Interviewer: What surface of the target does this nanobody cover?

Designer: Mainly one helix and the loop after it, plus the edge of a neighbouring sheet, on an arthropod methenyltetrahydrofolate cyclohydrolase. All structures and binding effects here are computed, not measured.

Interviewer: Both chains are numbered sequentially, without an antibody scheme.

The target is: MAAKVISGTEVARSIENDLRQQVSEMRRLSASFQPRMAIVQVGGREDSNVYIRMKLKAAENIGILAEHIKLPRDCTQPELLTKLAALNDSPLVHGIIVQMPVDSIHSMDAHLITDAVSPQKDIDGYNDHD

The starting nanobody is: QVQLVESGGGSVQAGGSLRLSCAASGVIFITYEMGWFRQAPGKQREFVAAITGRSGKAYYADSVKGRFTITRDNAKNTMYLQMDSLKPEDTAVYYCNADYAGGLSSGEKYWGQGTQVTVSS

Predicted starting complex, target first:
Amino acid sequence: MAAKVISGTEVARSIENDLRQQVSEMRRLSASFQPRMAIVQVGGREDSNVYIRMKLKAAENIGILAEHIKLPRDCTQPELLTKLAALNDSPLVHGIIVQMPVDSIHSMDAHLITDAVSPQKDIDGYNDHD
Amino acid sequence: QVQLVESGGGSVQAGGSLRLSCAASGVIFITYEMGWFRQAPGKQREFVAAITGRSGKAYYADSVKGRFTITRDNAKNTMYLQMDSLKPEDTAVYYCNADYAGGLSSGEKYWGQGTQVTVSS
């Protein structure tokens, strides 16, 4: 295979276009088909809010229902892990993004948190499970 | 008309055991993350344990790990908290919580009325 050197932005747009076409076709085949994703945020950092709005818009553009799940700043690590496990477990949720960094008054292990997302649902690619 | 009804609270000596139950009605139980929180007099409500619906994965606060076991029986729409090696510090009102595990609309959280647990030294 010849190597293709393109920008990260061009790769992202190519993937987005492919996904939009795939989603549109699957919805034509089944009216009940609705891809869904969750963006989990702990706290409310302003810079994270901008990034989340961009992700929500991108999901809308490709026909994905995106839900912004806000957890308070006093959320503990077991509570966050429980929410992620529940999202992994749900047949209604097809993708999960944990907005990093977490904005909590409690110390949290970023690697443990990002690794808690099922590889099959990990949109941002934070975990290394392959 | 979702209802969560806790039972099994009471008084026990330190080192003893209690089993709390939370019966749920008006929901598709397996779609809910179930949990226990507690609140002692003069303290903030704190997370104790939670269990996912379909896979049954359990998570615990550090203060109760190894002593408490959360389980659920999806056929009976009931969640349990087995509390062993109880300490006076475990004295609190224990609340059952149901949180919709779909994650797509975070507004569906339900709470029980609470059950008192008292551990005397």
């Amino acid at each position: 295979m010849a190597a293709k050197v393109i920008s990260g932005t061009e790769v992202a747009r190519s993937i987005e276009n492919d996904l939009r076409q795939q989603v549109s076709e699957m919805r034509r085949l089944s009216a009940s088909f609705q891809p869904r994703m969750a963006i989990v945020q702990v706290g409310g950092r302003e810079d994270s809010n901008v990034y989340i709005r961009m992700k929500l818009k991108a999901a809308e553009n490709i026909g994905i229902l995106a839900e912004h799940i806000k957890l308070p700043r006093d959320c503990t690590q077991p509570e966050l892990l429980t929410k992620l496990a529940a999202l992994n477990d749900s047949p209604l949720v097809h993708g999960i993004i944990v907005q990093m960094p977490v904005d909590s008054i409690h110390s949290m292990d970023a690697h443990l948190i990002t690794d808690a997302v099922s590889p099959q649902k990990d949109i941002d690619g934070y975990n290394d499970h392959d | 008309q979702v209802q969560l009804v806790e039972s099994g609270g009471g008084s026990v000596q330190a080192g003893g055991s209690l089993r709390l139950s939370c019966a749920a009605s008006g929901v598709i139980f397996i779609t809910y993350e179930m949990g226990w929180f507690r609140q002692a007099p003069g303290k903030q409500r704190e997370f104790v344990a939670a269990i996912t619906g379909r896979s049954g994965k359990a998570y615990y606060a550090d203060s109760v790990k190894g002593r408490f076991t959360i389980t659920r029986d999806n056929a009976k729409n009931t969640m349990y908290l087995q509390m062993d090696s109880l300490k006076p510090e475990d004295t609190a009102v224990y609340y059952c919580n149901a949180d919709y595990a779909g994650g797509l609309s975070s507004g569906e959280k339900y709470w029980g009325q609470g059950t008192q647990v008292t551990v005397s030294s």

How do they meet?

Designer: The binder's framework F47 rests on target P78 and E79. CDR2 follows the helix from L81 out to loop residue P91. In CDR3, D99 forms a salt bridge with target K83, and L104 lies against target R36.

Interviewer: Take G53H in CDR2, where the glycine grazes target D89.

Designer: Predicted binding is weaker, and no reliable pose emerges. This turn may lack room for a ring, or need glycine's flexibility.

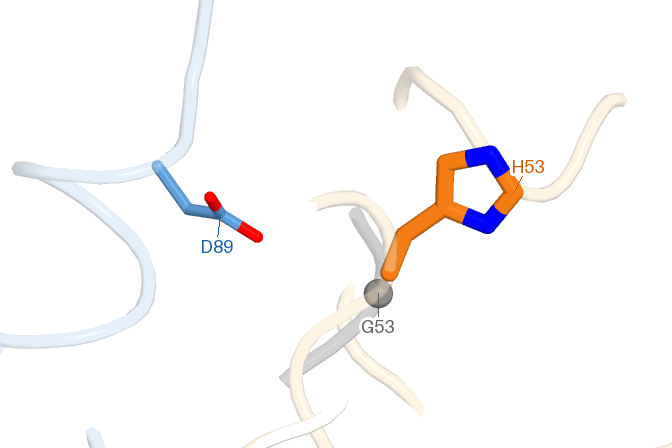
G53H near target D89, with the old side chain gray, the new one orange and target residues blue. Dashes in these pictures mark polar contacts in a single prediction; only those that persist from model to model count as bonds in the text.

Interviewer: What about S55L? This CDR2 serine hydrogen-bonds to target D89 through both backbone and side chain.

Designer: Predicted binding is much weaker, with no dependable pose. Leucine has no hydroxyl to offer and probably puts a greasy group against the carboxylate.

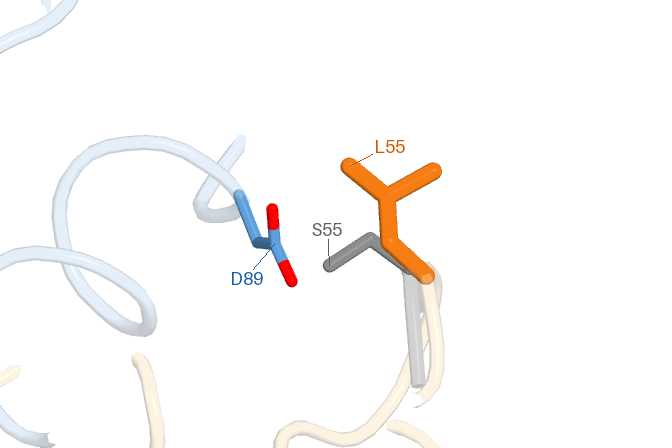
S55L beside target D89.

Interviewer: E33K reverses a charge in CDR1, where the glutamate leans on target T82.

Designer: The complex becomes uncertain as predicted binding turns far weaker. Target K83 is nearby, so repulsion between lysines is plausible.

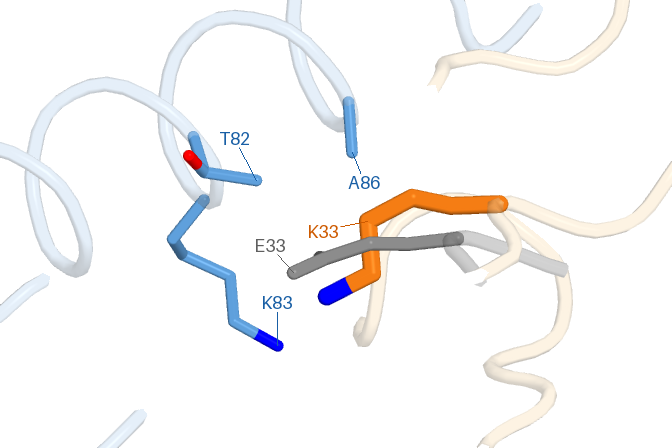
E33K with target T82, K83 and A86.

Interviewer: And K57A, at a CDR2 lysine with no lasting target contact?

Designer: Predicted binding is stronger, so this variant becomes the parent sequence. The alanine only brushes target A85, but binder E33 now packs against K83, and binder L104 against L87 and V93. Removing a long, charged side chain may let the nanobody settle closer.

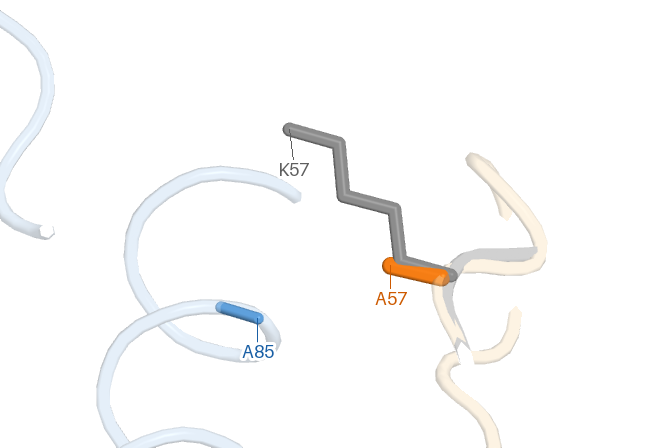
K57A near target A85.

Interviewer: T52R changes the CDR2 threonine resting on target A85 and A86.

Designer: That gives much weaker predicted binding and no trustworthy pose. Those small alanines let the binder come close to the helix, likely too close to accommodate arginine.

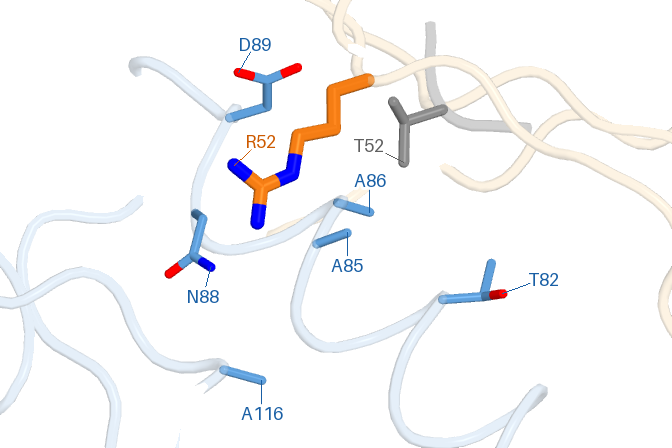
T52R with target residues including A85, A86 and D89.

Interviewer: In CDR3, Y100 only skims target L92. What does Y100I do?

Designer: It makes predicted binding far weaker. Isoleucine finds no stable partner, while binder E33 loses its packing on K83 and binder L104 leaves L87. The tyrosine may support the loop's shape.

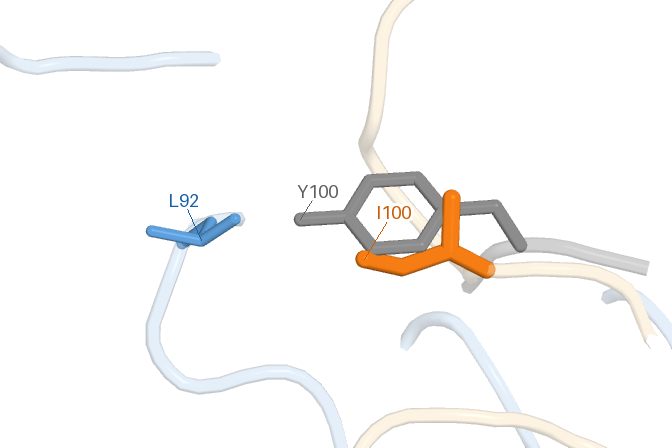
Y100I near target L92.

Interviewer: S55V replaces the serine bonded to target D89 with something smaller than leucine.

Designer: Predicted binding is again much weaker, without a credible pose. Two nonpolar residues of different sizes fare alike, which suggests the hydroxyl matters.

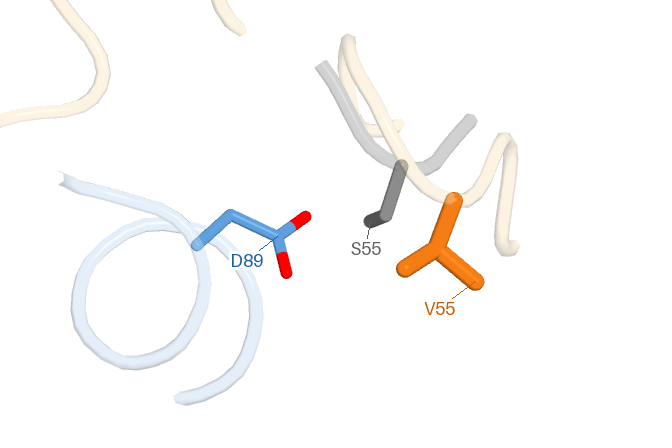
S55V beside target D89.

Interviewer: How does Y59Q fare? That CDR2 ring spans target L81, T82 and A85.

Designer: Weaker binding is predicted. Glutamine keeps L81 and T82 but misses A85, although binder T52 gains contact with D89. A broad ring probably covers this helix face better.

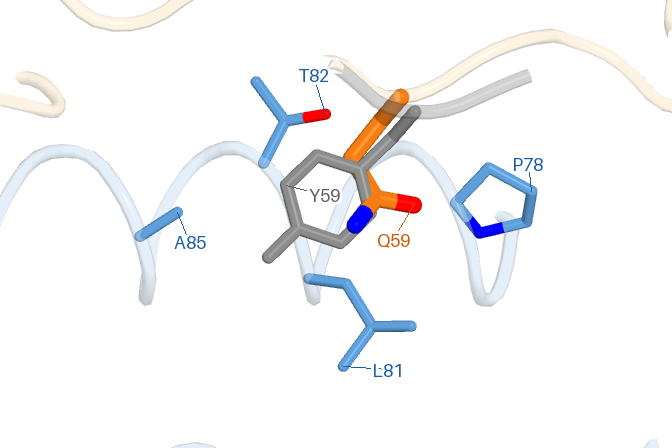
Y59Q with target P78, L81, T82 and A85.

Interviewer: Y100W enlarges the ring that skims target L92.

Designer: Predicted binding comes out far weaker. Tryptophan makes no persistent contact. Binder G103 gains a backbone hydrogen bond to target K83, but binder E33 loses both packing and a salt bridge there, and binder L104 leaves L87. Aromatic character alone seems insufficient.

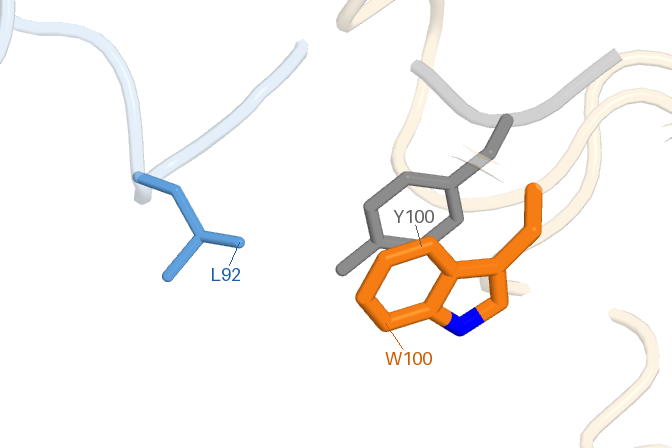
Y100W near target L92.

Interviewer: Consider L104Y. In the parent sequence, this CDR3 leucine nestles against target E67, L87 and V93.

Designer: Here predicted binding is weaker. Tyrosine merely grazes E67, and binder E33 stops packing on K83. The partly hydrophobic patch between helix and sheet may fit leucine better than a rigid ring.

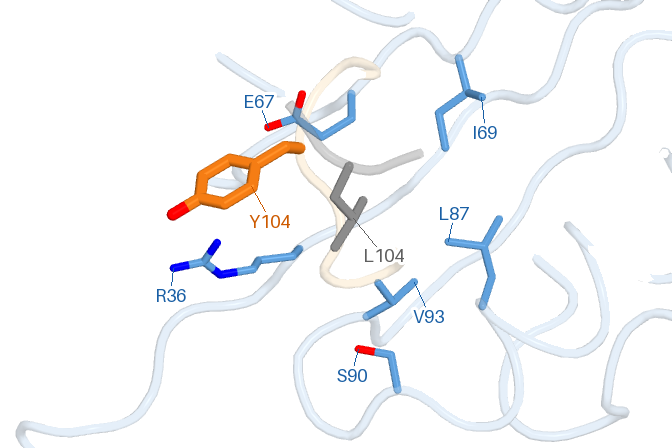
L104Y with target residues including E67, L87 and V93.

Interviewer: T31N alters a CDR1 residue that has no regular contact with the target.

Designer: Predicted binding is stronger, and the edit joins K57A in the parent sequence. Asparagine makes no steady contact either, though binder Y100 now packs against target L92. The effect looks indirect, and the contacts don't reveal its cause.

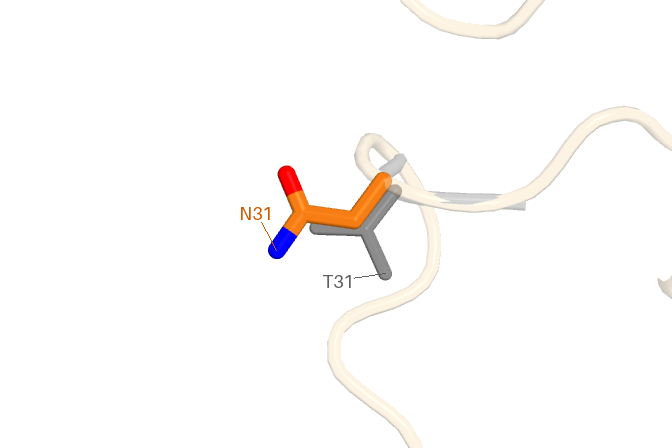
T31N, with no target residue close enough to be drawn.

Interviewer: What about Y59D, at the tyrosine covering target L81, T82 and A85?

Designer: Much weaker predicted binding results, with no convincing pose. Aspartate is shorter than glutamine and charged, so it likely covers less while being costly to bury.

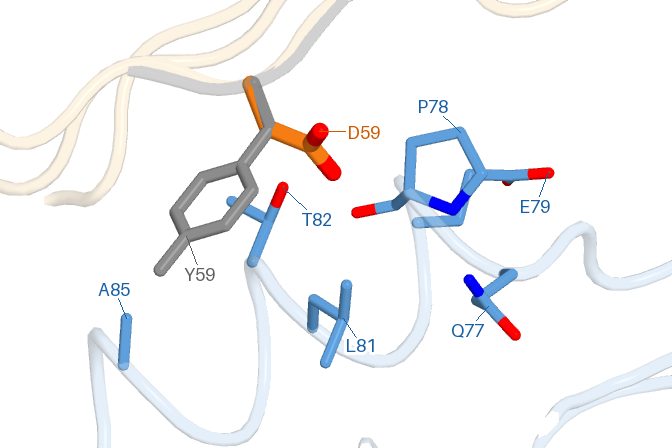
Y59D laid onto the earlier design's pose, with target residues including L81, T82 and A85.

Interviewer: E33Q/L104V changes two positions. Binder E33 packs on target T82 and K83, salt-bridging the latter, while L104 touches target R36, E67, L87 and V93.

Designer: Together they leave predicted binding weaker. Glutamine hydrogen-bonds to the T82 backbone and packs on T82 and A86, without the salt bridge. Valine retains only R36, and binder T52 trades A86 for D89. Valine may be too short, but the edits' effects can't be separated.

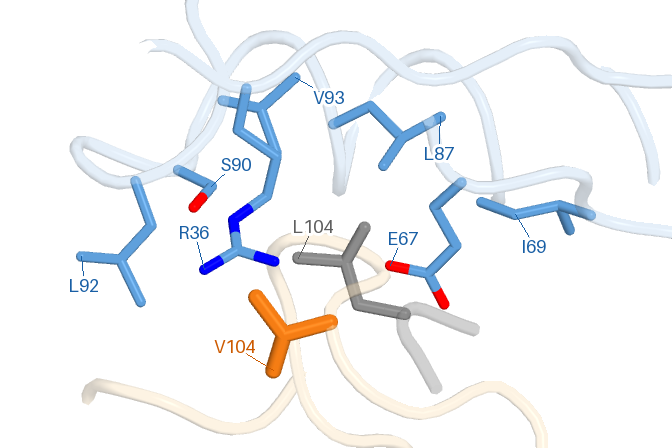
L104V with target residues including R36, E67, L87 and V93.

Interviewer: And L104R alone, replacing the leucine on those same target residues?

Designer: Predicted binding is weaker. Arginine sits near target R36, like charge against like, and the hydrophobic packing disappears, both plausible costs. Binder E33 and A101 gain contact with A86, but binder E33, Y100 and S105 lose their packing on K83, packing on L92 and hydrogen bond to E67, respectively.

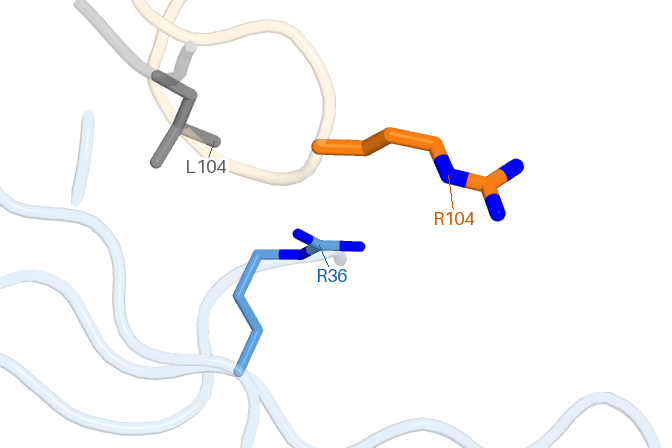
L104R near target R36, with the old binder laid onto the new pose.

Interviewer: Y100F removes just the hydroxyl from the ring now packed on target L92.

Designer: This yields weaker predicted binding, though less drastically than isoleucine or tryptophan did. Phenylalanine keeps L92, yet binder E33 again loses packing on K83 and binder L104 leaves L87. Both ring shape and hydroxyl seem to help position the loop.

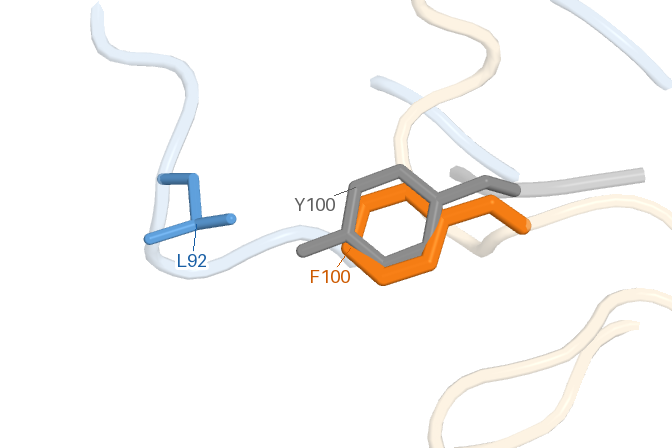
Y100F beside target L92.

Interviewer: E33A/G103L removes the glutamate that packs on target T82 and pairs with K83, and replaces a CDR3 glycine grazing target I69.

Designer: Predicted binding is stronger, and both edits enter the parent sequence. A33 only brushes target A86. L103 occupies the patch of R36, E67, L87 and V93, taking over from binder L104. The backbones of binder G102 and L104 now hydrogen-bond to target K83, and framework F37 meets E79. CDR3 appears to shift, keeping leucine on the patch while giving K83 new partners. Neither edit can be credited alone.

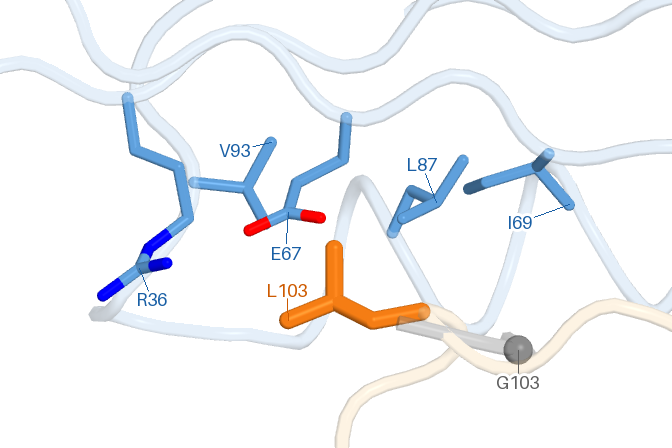
G103L with target R36, E67, I69, L87 and V93.

Interviewer: What about S105D/S106A in CDR3? S105 packs on target K70 and hydrogen-bonds to its backbone. S106 makes a backbone-to-backbone bond with K70 and touches P72.

Designer: The pair makes predicted binding far weaker. Aspartate has no steady contact, alanine only skims target E67 and I69, and binder L104 loses its bond to K83. The loop probably slips off the strand edge, though either edit could be responsible.

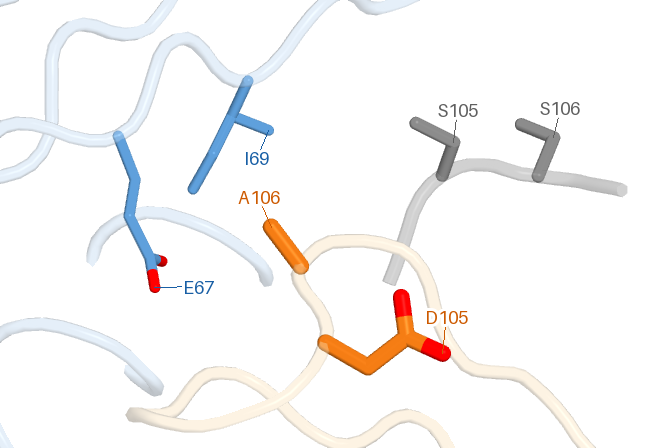
S105D/S106A near target E67 and I69, with the old binder laid onto the new pose.

Interviewer: Which design is best overall?

Designer: T31N/E33A/K57A/G103L, with a confidently modelled interface and much stronger predicted binding than the starting nanobody.

Its sequence is: QVQLVESGGGSVQAGGSLRLSCAASGVIFINYAMGWFRQAPGKQREFVAAITGRSGAAYYADSVKGRFTITRDNAKNTMYLQMDSLKPEDTAVYYCNADYAGLLSSGEKYWGQGTQVTVSS

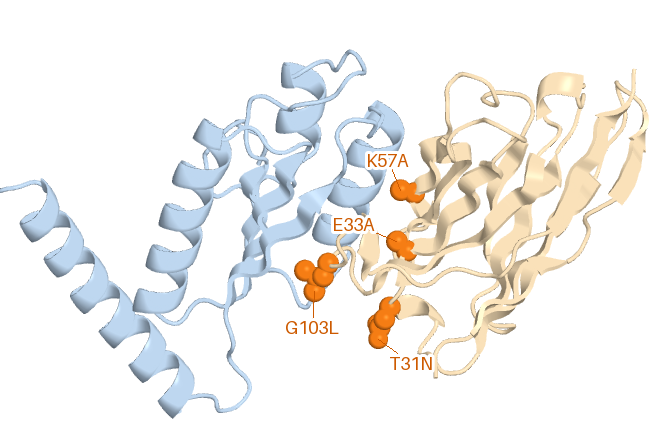
The final complex, with the target pale blue, the binder pale orange and side chains differing from the start as orange spheres.

Interviewer: So what does this target want from a binder?

Designer: Along the helix, the predictions favor a compact T52 against target A85 and A86, and a broad Y59 ring over L81, T82 and A85. Binder F37 and F47 cover the end near E79. Target D89 takes hydrogen bonds from the CDR2 backbone and S55 hydroxyl, with glycine preferred at binder position 53.

In CDR3, they favor tyrosine at 100 beside target L92, and a leucine on the patch around L87 and V93, supplied by L103 in the best design. Target K83 is met by binder D99 and the loop's backbone, while binder S105 and S106 hold the strand at K70. Alanine at binder 57 and asparagine at 31 help, apparently indirectly, and alanine at 33 is supported only alongside L103.

The predictions argue against bulk at binder positions 52 and 53, nonpolar residues at 55, giving up either tyrosine or the CDR3 serine pair, and adding positive charge facing target K83 or R36.